# Point mutations in a minibinder against a DUF1844 domain-containing protein

The target is a DUF1844 domain-containing protein from a Gammaproteobacteria bacterium.

Target sequence: MSDEFQLSQQLFEDVKDAIQKHDSRARDDIIAAQYMAALIGLALAQQHMAPPKKRELLDQLGGFAGHVLNEVEQQQMPPPPAQDAFGVWRPGDA

Starting minibinder: ENILARGRRGISRAAYRRFKREMRRAYRRLLRLIARARSGEEIERIADRITAEMRRIFRRYGGSARLYYLQLKLRVKIIAEVEAAA

Predicted starting complex, target first:
Amino acid sequence: MSDEFQLSQQLFEDVKDAIQKHDSRARDDIIAAQYMAALIGLALAQQHMAPPKKRELLDQLGGFAGHVLNEVEQQQMPPPPAQDAFGVWRPGDA
Amino acid sequence: ENILARGRRGISRAAYRRFKREMRRAYRRLLRLIARARSGEEIERIADRITAEMRRIFRRYGGSARLYYLQLKLRVKIIAEVEAAA
């Protein structure tokens, strides 16, 4: 395998299952996400580093989540209609 | 299977290895520079410069979440090294 980041649907389901054992409302993905966000804060709070560095890492973890969100959404989107994609921004006769 | 490896923004295994090599080379440069630094202020400037270099490398290889993960791991290591050297 490798030292690269591994994100699978099974991992997501396993984490949700673990959270649901503590709060069955986490069957709802948004509630589960709230728990995941709180756990990030807890994990950072436990680190031995200066508070401004913890804030920086919290921001970077938010950026990481944003990149994951964008990439997964692109995978789920149907292919754009070719003509519509070009008609809005295309120069008048390119 | 890794959701983030499915065919978009994907880079070849060889390109990913080059990305890792460049990032680790920048990290080794950080270690050399902070070993010779004379003050905590100089150490912070070095860390800022190397972090900016790593951001440029990250972007040059496509800036995907997969690459972000390694960049973030190395940033955590940089923070630890700066604290140890201060």

All structures and changes in binding described here are computed predictions, not experimental observations.

## 1. E44D/E83L

In this model, E44D/E83L appears to leave the binder much worse at binding the target. In the starting design, E44 on helix 2 forms a salt bridge with target K53, while E83 on helix 3 rests against target M49 and hydrogen-bonds to the backbone of A50. Aspartate shortens the first side chain, and leucine removes the polar group of the second. The mutant cannot be placed reliably, and either change could be responsible.

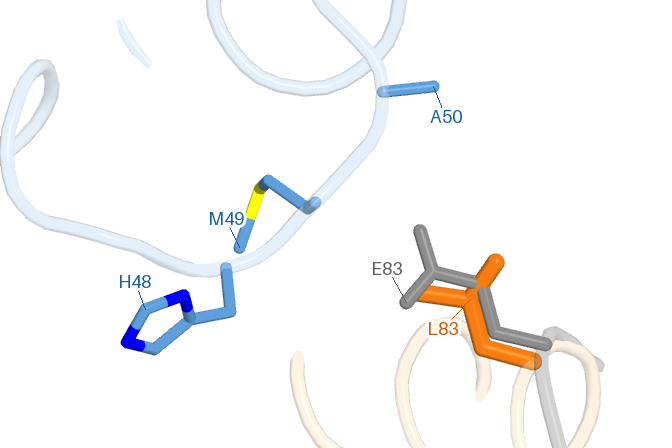
E83L overlaid on the earlier pose near target H48, M49 and A50, with the old side chain gray, the new one orange and target residues blue. Only one of the repeated predictions is pictured each time, with dashes for its possible hydrogen bonds; the description keeps to bonds found in a majority of the models.

## 2. T51I/R75W

For T51I/R75W, the computed call is better binding. On helix 3, R75 pairs with target E56 but also lies near the like charge of K53. Tryptophan instead lies against target E56, L57 and Q60, plausibly exchanging mixed electrostatics for broad packing. Binder E44 loses its salt bridge, and V76 and I79 lose contact with target L57. Position 51 on helix 2 makes no stable contact in either form, although an indirect contribution remains possible. This mutant becomes the incumbent.

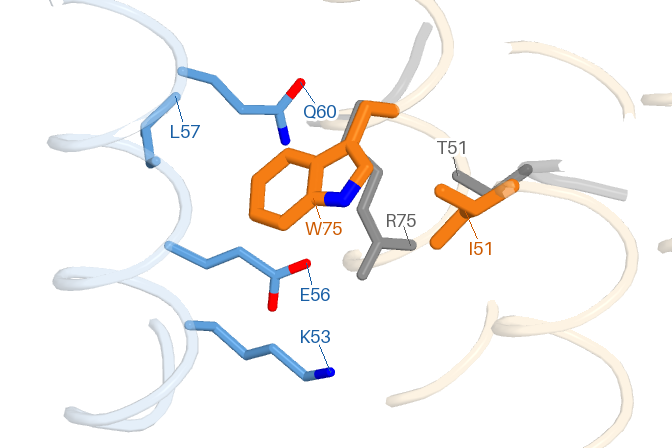
R75W and T51I, with target K53, E56, L57 and Q60.

## 3. E1I/R8M/G63V/S64N

Predicted affinity following E1I/R8M/G63V/S64N turns out far lower than the incumbent's. All four positions lie in binder loops. E1 grazes target L7 and S8, R8 has no lasting contact, and S64 only brushes target H67 and E71. The G63 backbone hydrogen-bonds to target H67. No dependable complex emerges, and the combination obscures which mutation matters.

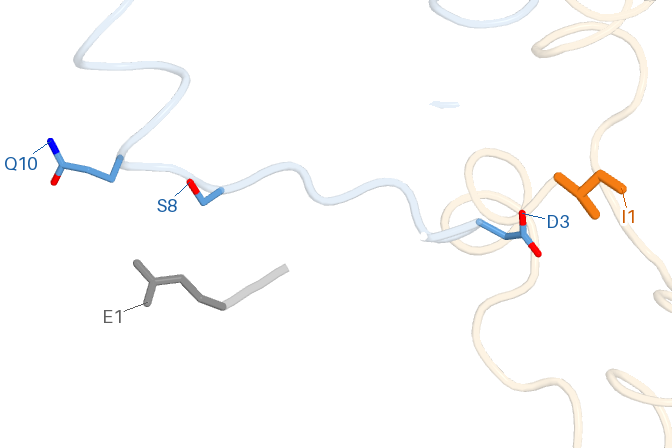
E1I overlaid on the earlier pose, beside target D3, S8 and Q10.

## 4. E1P/K20M/S64H/A65G

Should E1P/K20M/S64H/A65G be made, recognition of the target is expected to deteriorate sharply. Of the four incumbent residues, only A65 is closely engaged: at the start of helix 3, it sits against target H67 and V68, and its backbone hydrogen-bonds to E71. Glycine removes its methyl group and tends to loosen helices. This may contribute, but the mutant's placement is uncertain and the other mutations cannot be excluded.

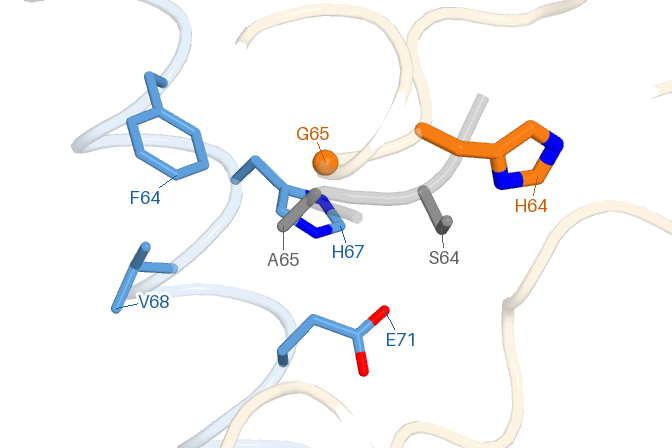
A65G and S64H, with target F64, H67, V68 and E71.

## 5. Y69T

Y69T appears to leave the modelled binder much worse at binding. The ring of Y69, on helix 3, meets target F5 and F64, bridging the target's N-terminal loop and one of its helices. Threonine is probably too short to reach both phenylalanines, and no convincing pose remains.

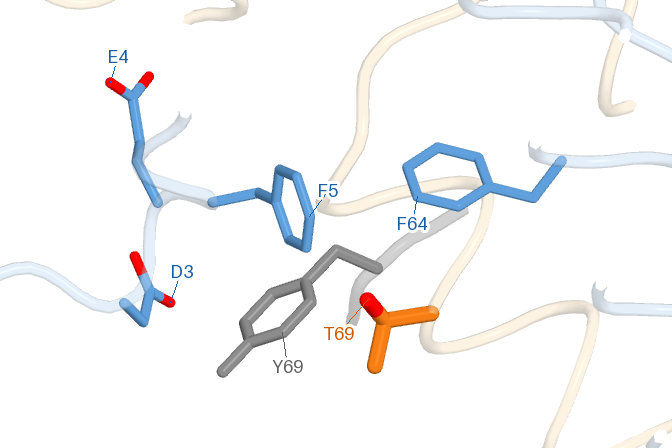
Y69T, with target D3, E4, F5 and F64.

## 6. I3A

The predicted call on I3A is weaker binding. In the binder's N-terminal loop, I3 packs against target L7 and S8, pairs backbone to backbone with L7, and accepts or donates a further backbone hydrogen bond with Q75. Alanine merely skims target V72 and Q75. Neighbouring N2 also loses its contact with target Q6 and its bonds to the F5 and L7 backbone, while Y69 gains contact with target E4. The isoleucine side chain thus seems to hold this stretch in position for hydrogen bonding.

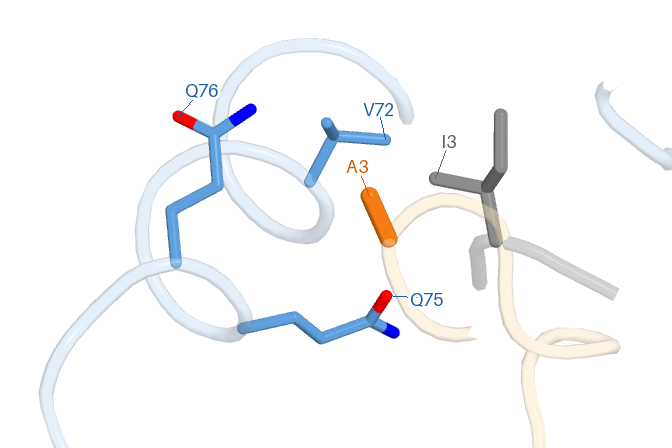
I3A near target V72, Q75 and Q76, with the old binder overlaid on the new pose.

## 7. W75L

Computed affinity following W75L turns out lower. Leucine remains hydrophobic but offers less surface than the indole that covers target E56, L57 and Q60. The mutant's pose is unresolved, so its contacts cannot be compared, but the result suggests that hydrophobicity alone is insufficient here.

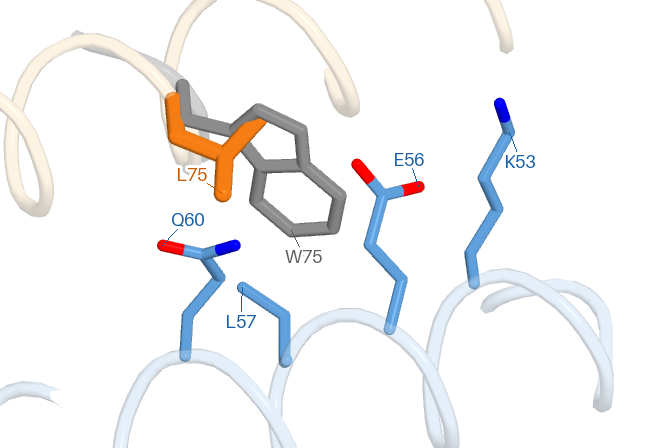
W75L, with target K53, E56, L57 and Q60.

## 8. A65P/L72Q

With A65P/L72Q, recognition is predicted to deteriorate greatly. Both positions lie on helix 3. Proline removes the backbone amide hydrogen at position 65, where the incumbent bonds to target E71. Glutamine introduces a polar group where L72 contacts target Q60 and L61. Either could disrupt the interface, and no trustworthy pose is available to distinguish them.

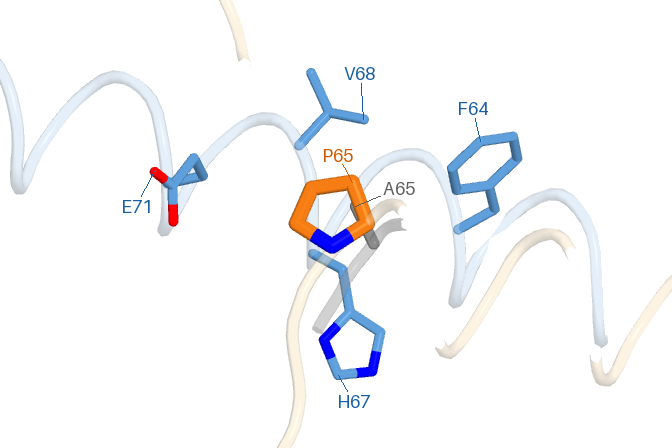
A65P, with target F64, H67, V68 and E71.

## 9. W75S

In this model, W75S appears to leave the binder worse at binding. Small, polar serine can replace little of the tryptophan's packing against target E56, L57 and Q60, and the docking again becomes uncertain. Together, the leucine and serine mutants point to the value of a large, flat ring.

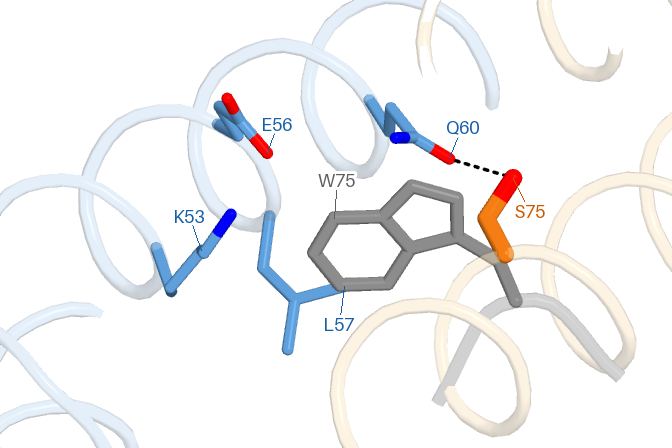
W75S, with target K53, E56, L57 and Q60.

## 10. E1R/I3P

For E1R/I3P, the computed call is worse binding. R1 gains a backbone pairing with target Q9, and P3 still touches L7 and S8. However, position 3 loses its hydrogen bonds to target L7 and Q75, consistent with proline's constrained ring and missing amide hydrogen. As with I3A, binder N2 disengages and Y69 picks up target E4. That resemblance implicates position 3, although E1R is not tested alone.

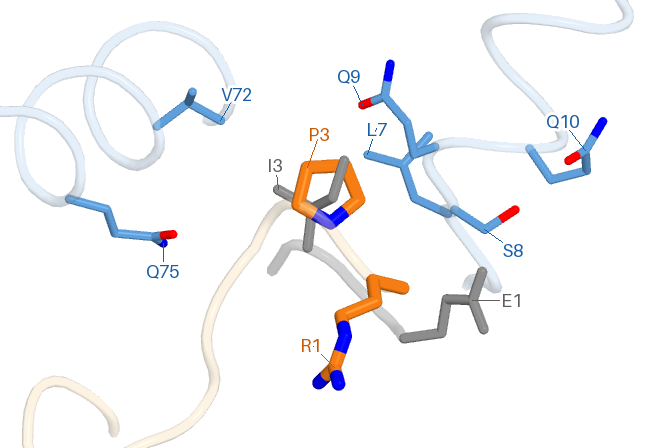
I3P and E1R, with target L7, S8, Q9, Q10, V72 and Q75.

## 11. G63V

Predicted affinity following G63V turns out far lower, with no reliable pose. Binder G63 lies in the loop leading into helix 3, where its backbone bonds to target H67. Glycine can adopt backbone angles that branched valine disfavors, so a distorted turn is a reasonable explanation. This mutation alone could account for the outcome of mutant 3.

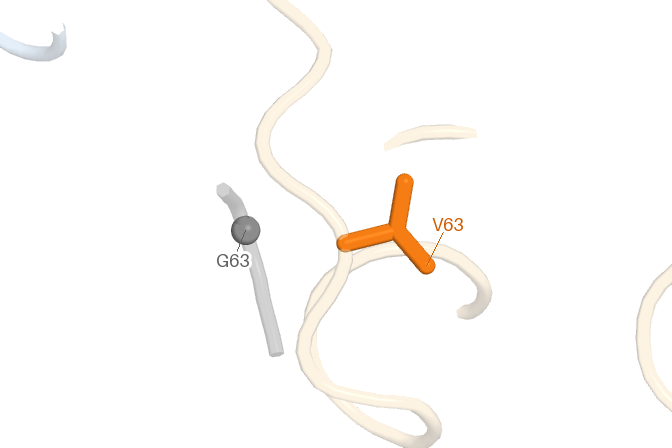
G63V overlaid on the earlier pose, with no target residue near enough to be drawn.

## 12. N2F/I3R/L4I/G7I

Should N2F/I3R/L4I/G7I be made, recognition is expected to deteriorate severely. Phenylalanine lacks the amide with which N2 bonds to the target backbone at F5 and L7, and arginine brings charge to the packing site of I3. Isoleucine reshapes L4, which contacts target F5, L7 and V68, and adds bulk at G7, which scarcely meets Q75. The rewritten loop yields no settled complex, and the individual effects are inseparable.

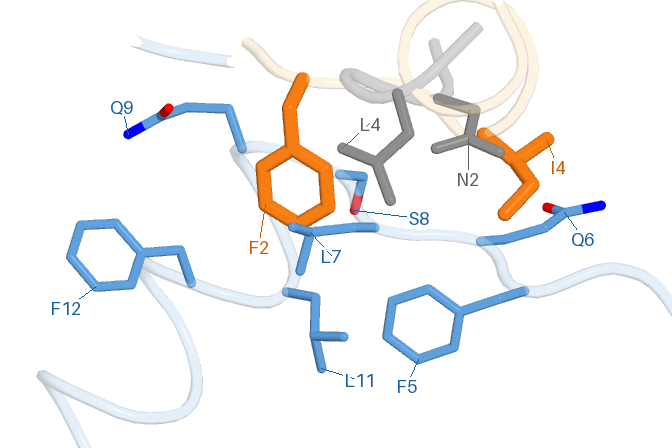
N2F and L4I overlaid on the earlier pose, with target F5 to Q9, L11 and F12.

## 13. E1V/N2I/R6Y/A65L

E1V/N2I/R6Y/A65L appears to make the modelled binder far worse at binding. Binder E1 and R6 are peripheral in the incumbent. Isoleucine, however, cannot reproduce the side-chain hydrogen bonding of N2, and leucine may crowd target H67 and V68 where A65 fits. Both explanations are tentative, since the mutant has no credible pose.

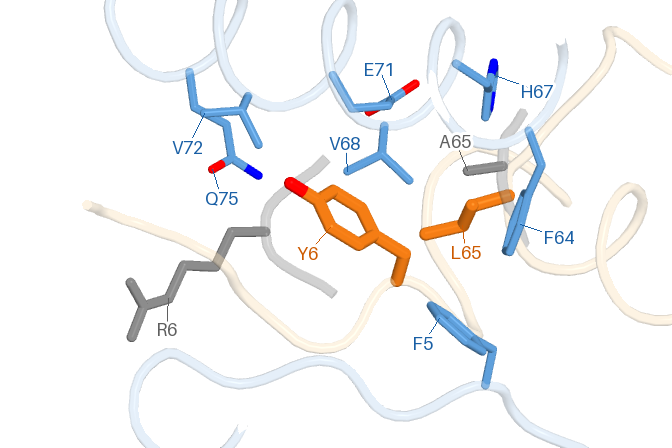
A65L and R6Y, with target F5, F64, H67, V68, E71, V72 and Q75.

## 14. R66Q

The predicted call on R66Q is better binding. In the incumbent, R66 on helix 3 makes only marginal contact with target E4. The shorter, neutral glutamine settles against target E4 and F5 and hydrogen-bonds to the F5 backbone, which probably helps secure that loop. Binder R6 gains a salt bridge with target E4, and Y16 a hydrogen bond to D3. Although binder L72 leaves target L61 and K73 loses a salt bridge with D3, the mutant becomes the incumbent.

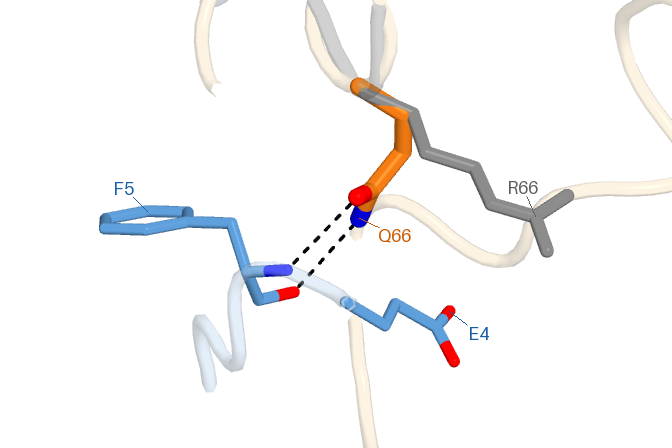
R66Q, with target E4 and F5.

## 15. L72G

Computed affinity following L72G turns out much lower, and the binder's position becomes uncertain. L72 now rests only on target Q60. Glycine removes that packing and may also destabilize the middle of helix 3, so the loss could reflect the fold as well as the contact.

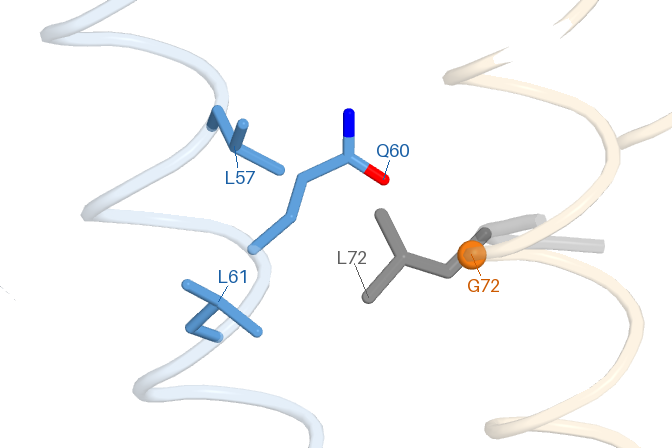
L72G overlaid on the earlier pose, with target L57, Q60 and L61.

## 16. K20Y

Should K20Y be made, recognition is expected to continue essentially unaltered. On helix 1, the incumbent's lysine forms a salt bridge with target D3, which tyrosine replaces with a hydrogen bond. The binder also loses bonds from R6 to target E4, Y16 to D3, and E83 to the A50 backbone. Target D3 seems to accept either partner, and the incumbent retains K20.

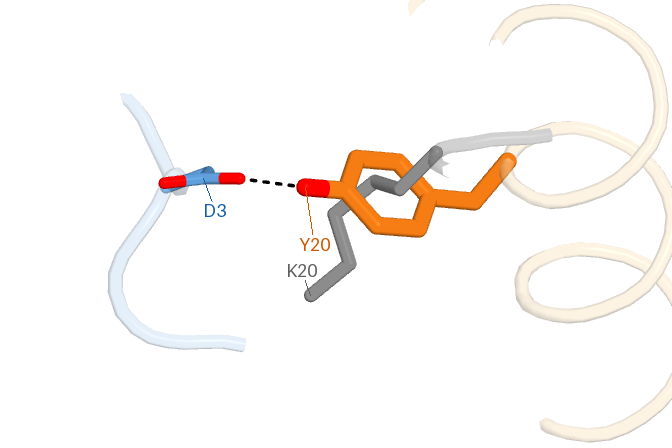
K20Y, with target D3.

## 17. R6K/R17E/F58Y/G62R

In this model, R6K/R17E/F58Y/G62R appears to leave the binder better at binding. K6 preserves the packing and salt bridge with target E4, while position 17 on helix 1 stays out of steady contact. On helix 2, F58 rests against target H67, whereas tyrosine, with its added hydroxyl, hydrogen-bonds to it. The loop residue R62 just reaches target Q74.

Elsewhere, binder R9 gains packing and a hydrogen bond to the backbone at target Q74, and binder Q71 bonds to Q60. Hydrogen bonds from binder Y16, G63 and E83 disappear. The new polar contacts may explain the gain, but no single mutation can be credited. All four pass into the incumbent.

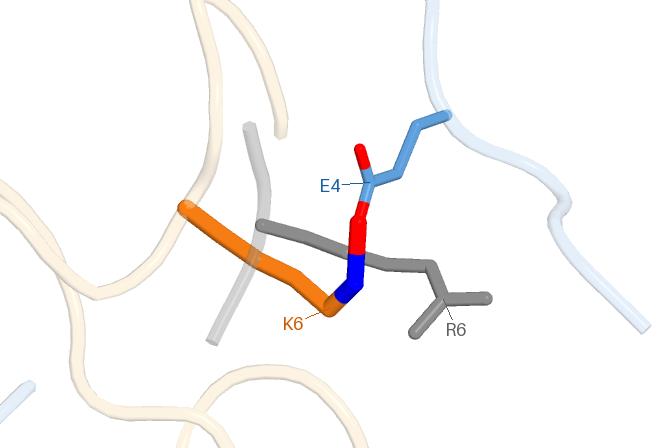
R6K, with target E4.

## 18. K6R/R62G/Q66R/W75R

For K6R/R62G/Q66R/W75R, the computed call is far worse binding. Each mutation restores a starting residue. R6 loses the contact of K6 with target E4, and G62 no longer reaches Q74. R66 forms a salt bridge with target E4 but gives up the glutamine's hold on F5. R75 pairs with target E56 and touches Q60, replacing a tryptophan that covers K53, E56 and L57 and hydrogen-bonds to E56.

Binder R9 also disengages from target Q74 and Q75, while E44 regains its salt bridge with K53. These salt bridges apparently fail to compensate for the lost packing and backbone bonds, in keeping with the single mutants at positions 66 and 75.

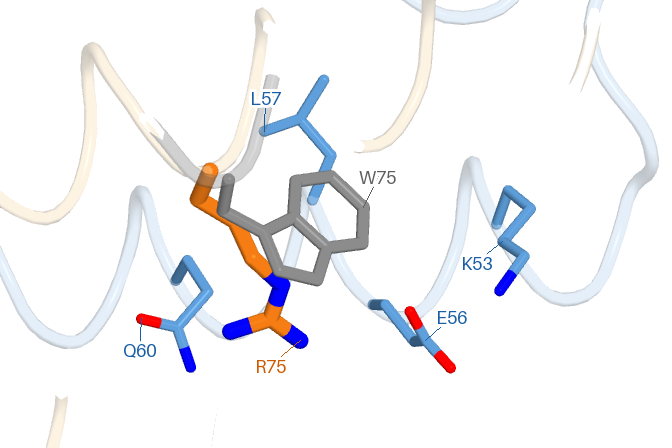
W75R, with target K53, E56, L57 and Q60.

## The resulting design and the target's preferences

The best design is mutant 17, carrying R6K/R17E/T51I/F58Y/G62R/R66Q/R75W relative to the start. It is predicted to bind far better than the starting design, with a confidently modelled interface.

Final sequence: ENILAKGRRGISRAAYERFKREMRRAYRRLLRLIARARSGEEIERIADRIIAEMRRIYRRYRGSAQLYYLQLKLWVKIIAEVEAAA

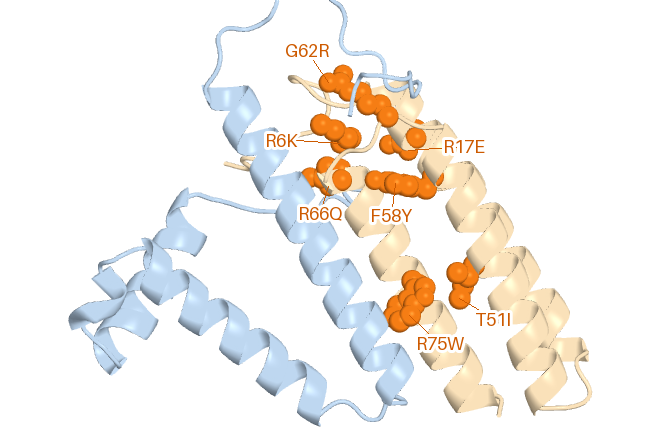
The final complex, with the target pale blue, the binder pale orange and side chains that differ from the start as orange spheres.

The predictions favor a binder that lays helix 3 against the target's helical surface while holding its N-terminal loop. On helix 3, they favor aromatic Y69 against target F5 and F64, leucine at 72 against Q60, and a broad tryptophan at 75 over K53, E56 and L57. Neutral Q66 is preferred to arginine beside the target's F5 backbone. Binder Y68 and I79 extend this surface but are never varied, and small A65 is supported only by combined mutants.

In the binder's N-terminal loop, the predictions favor isoleucine at 3, flanked by hydrogen-bonding N2 and hydrophobic L4, although neither neighbour is tested alone. Around the edge, basic K6, K20 and R24 complement target E4 and D3, with tyrosine tolerated at 20, and Y58 supplies a hydrogen bond to target H67. The changes to avoid are shrinking the side chains at 3, 69, 72 or 75, replacing G63 with a branched residue, and trading close packing and backbone hydrogen bonds for salt bridges alone.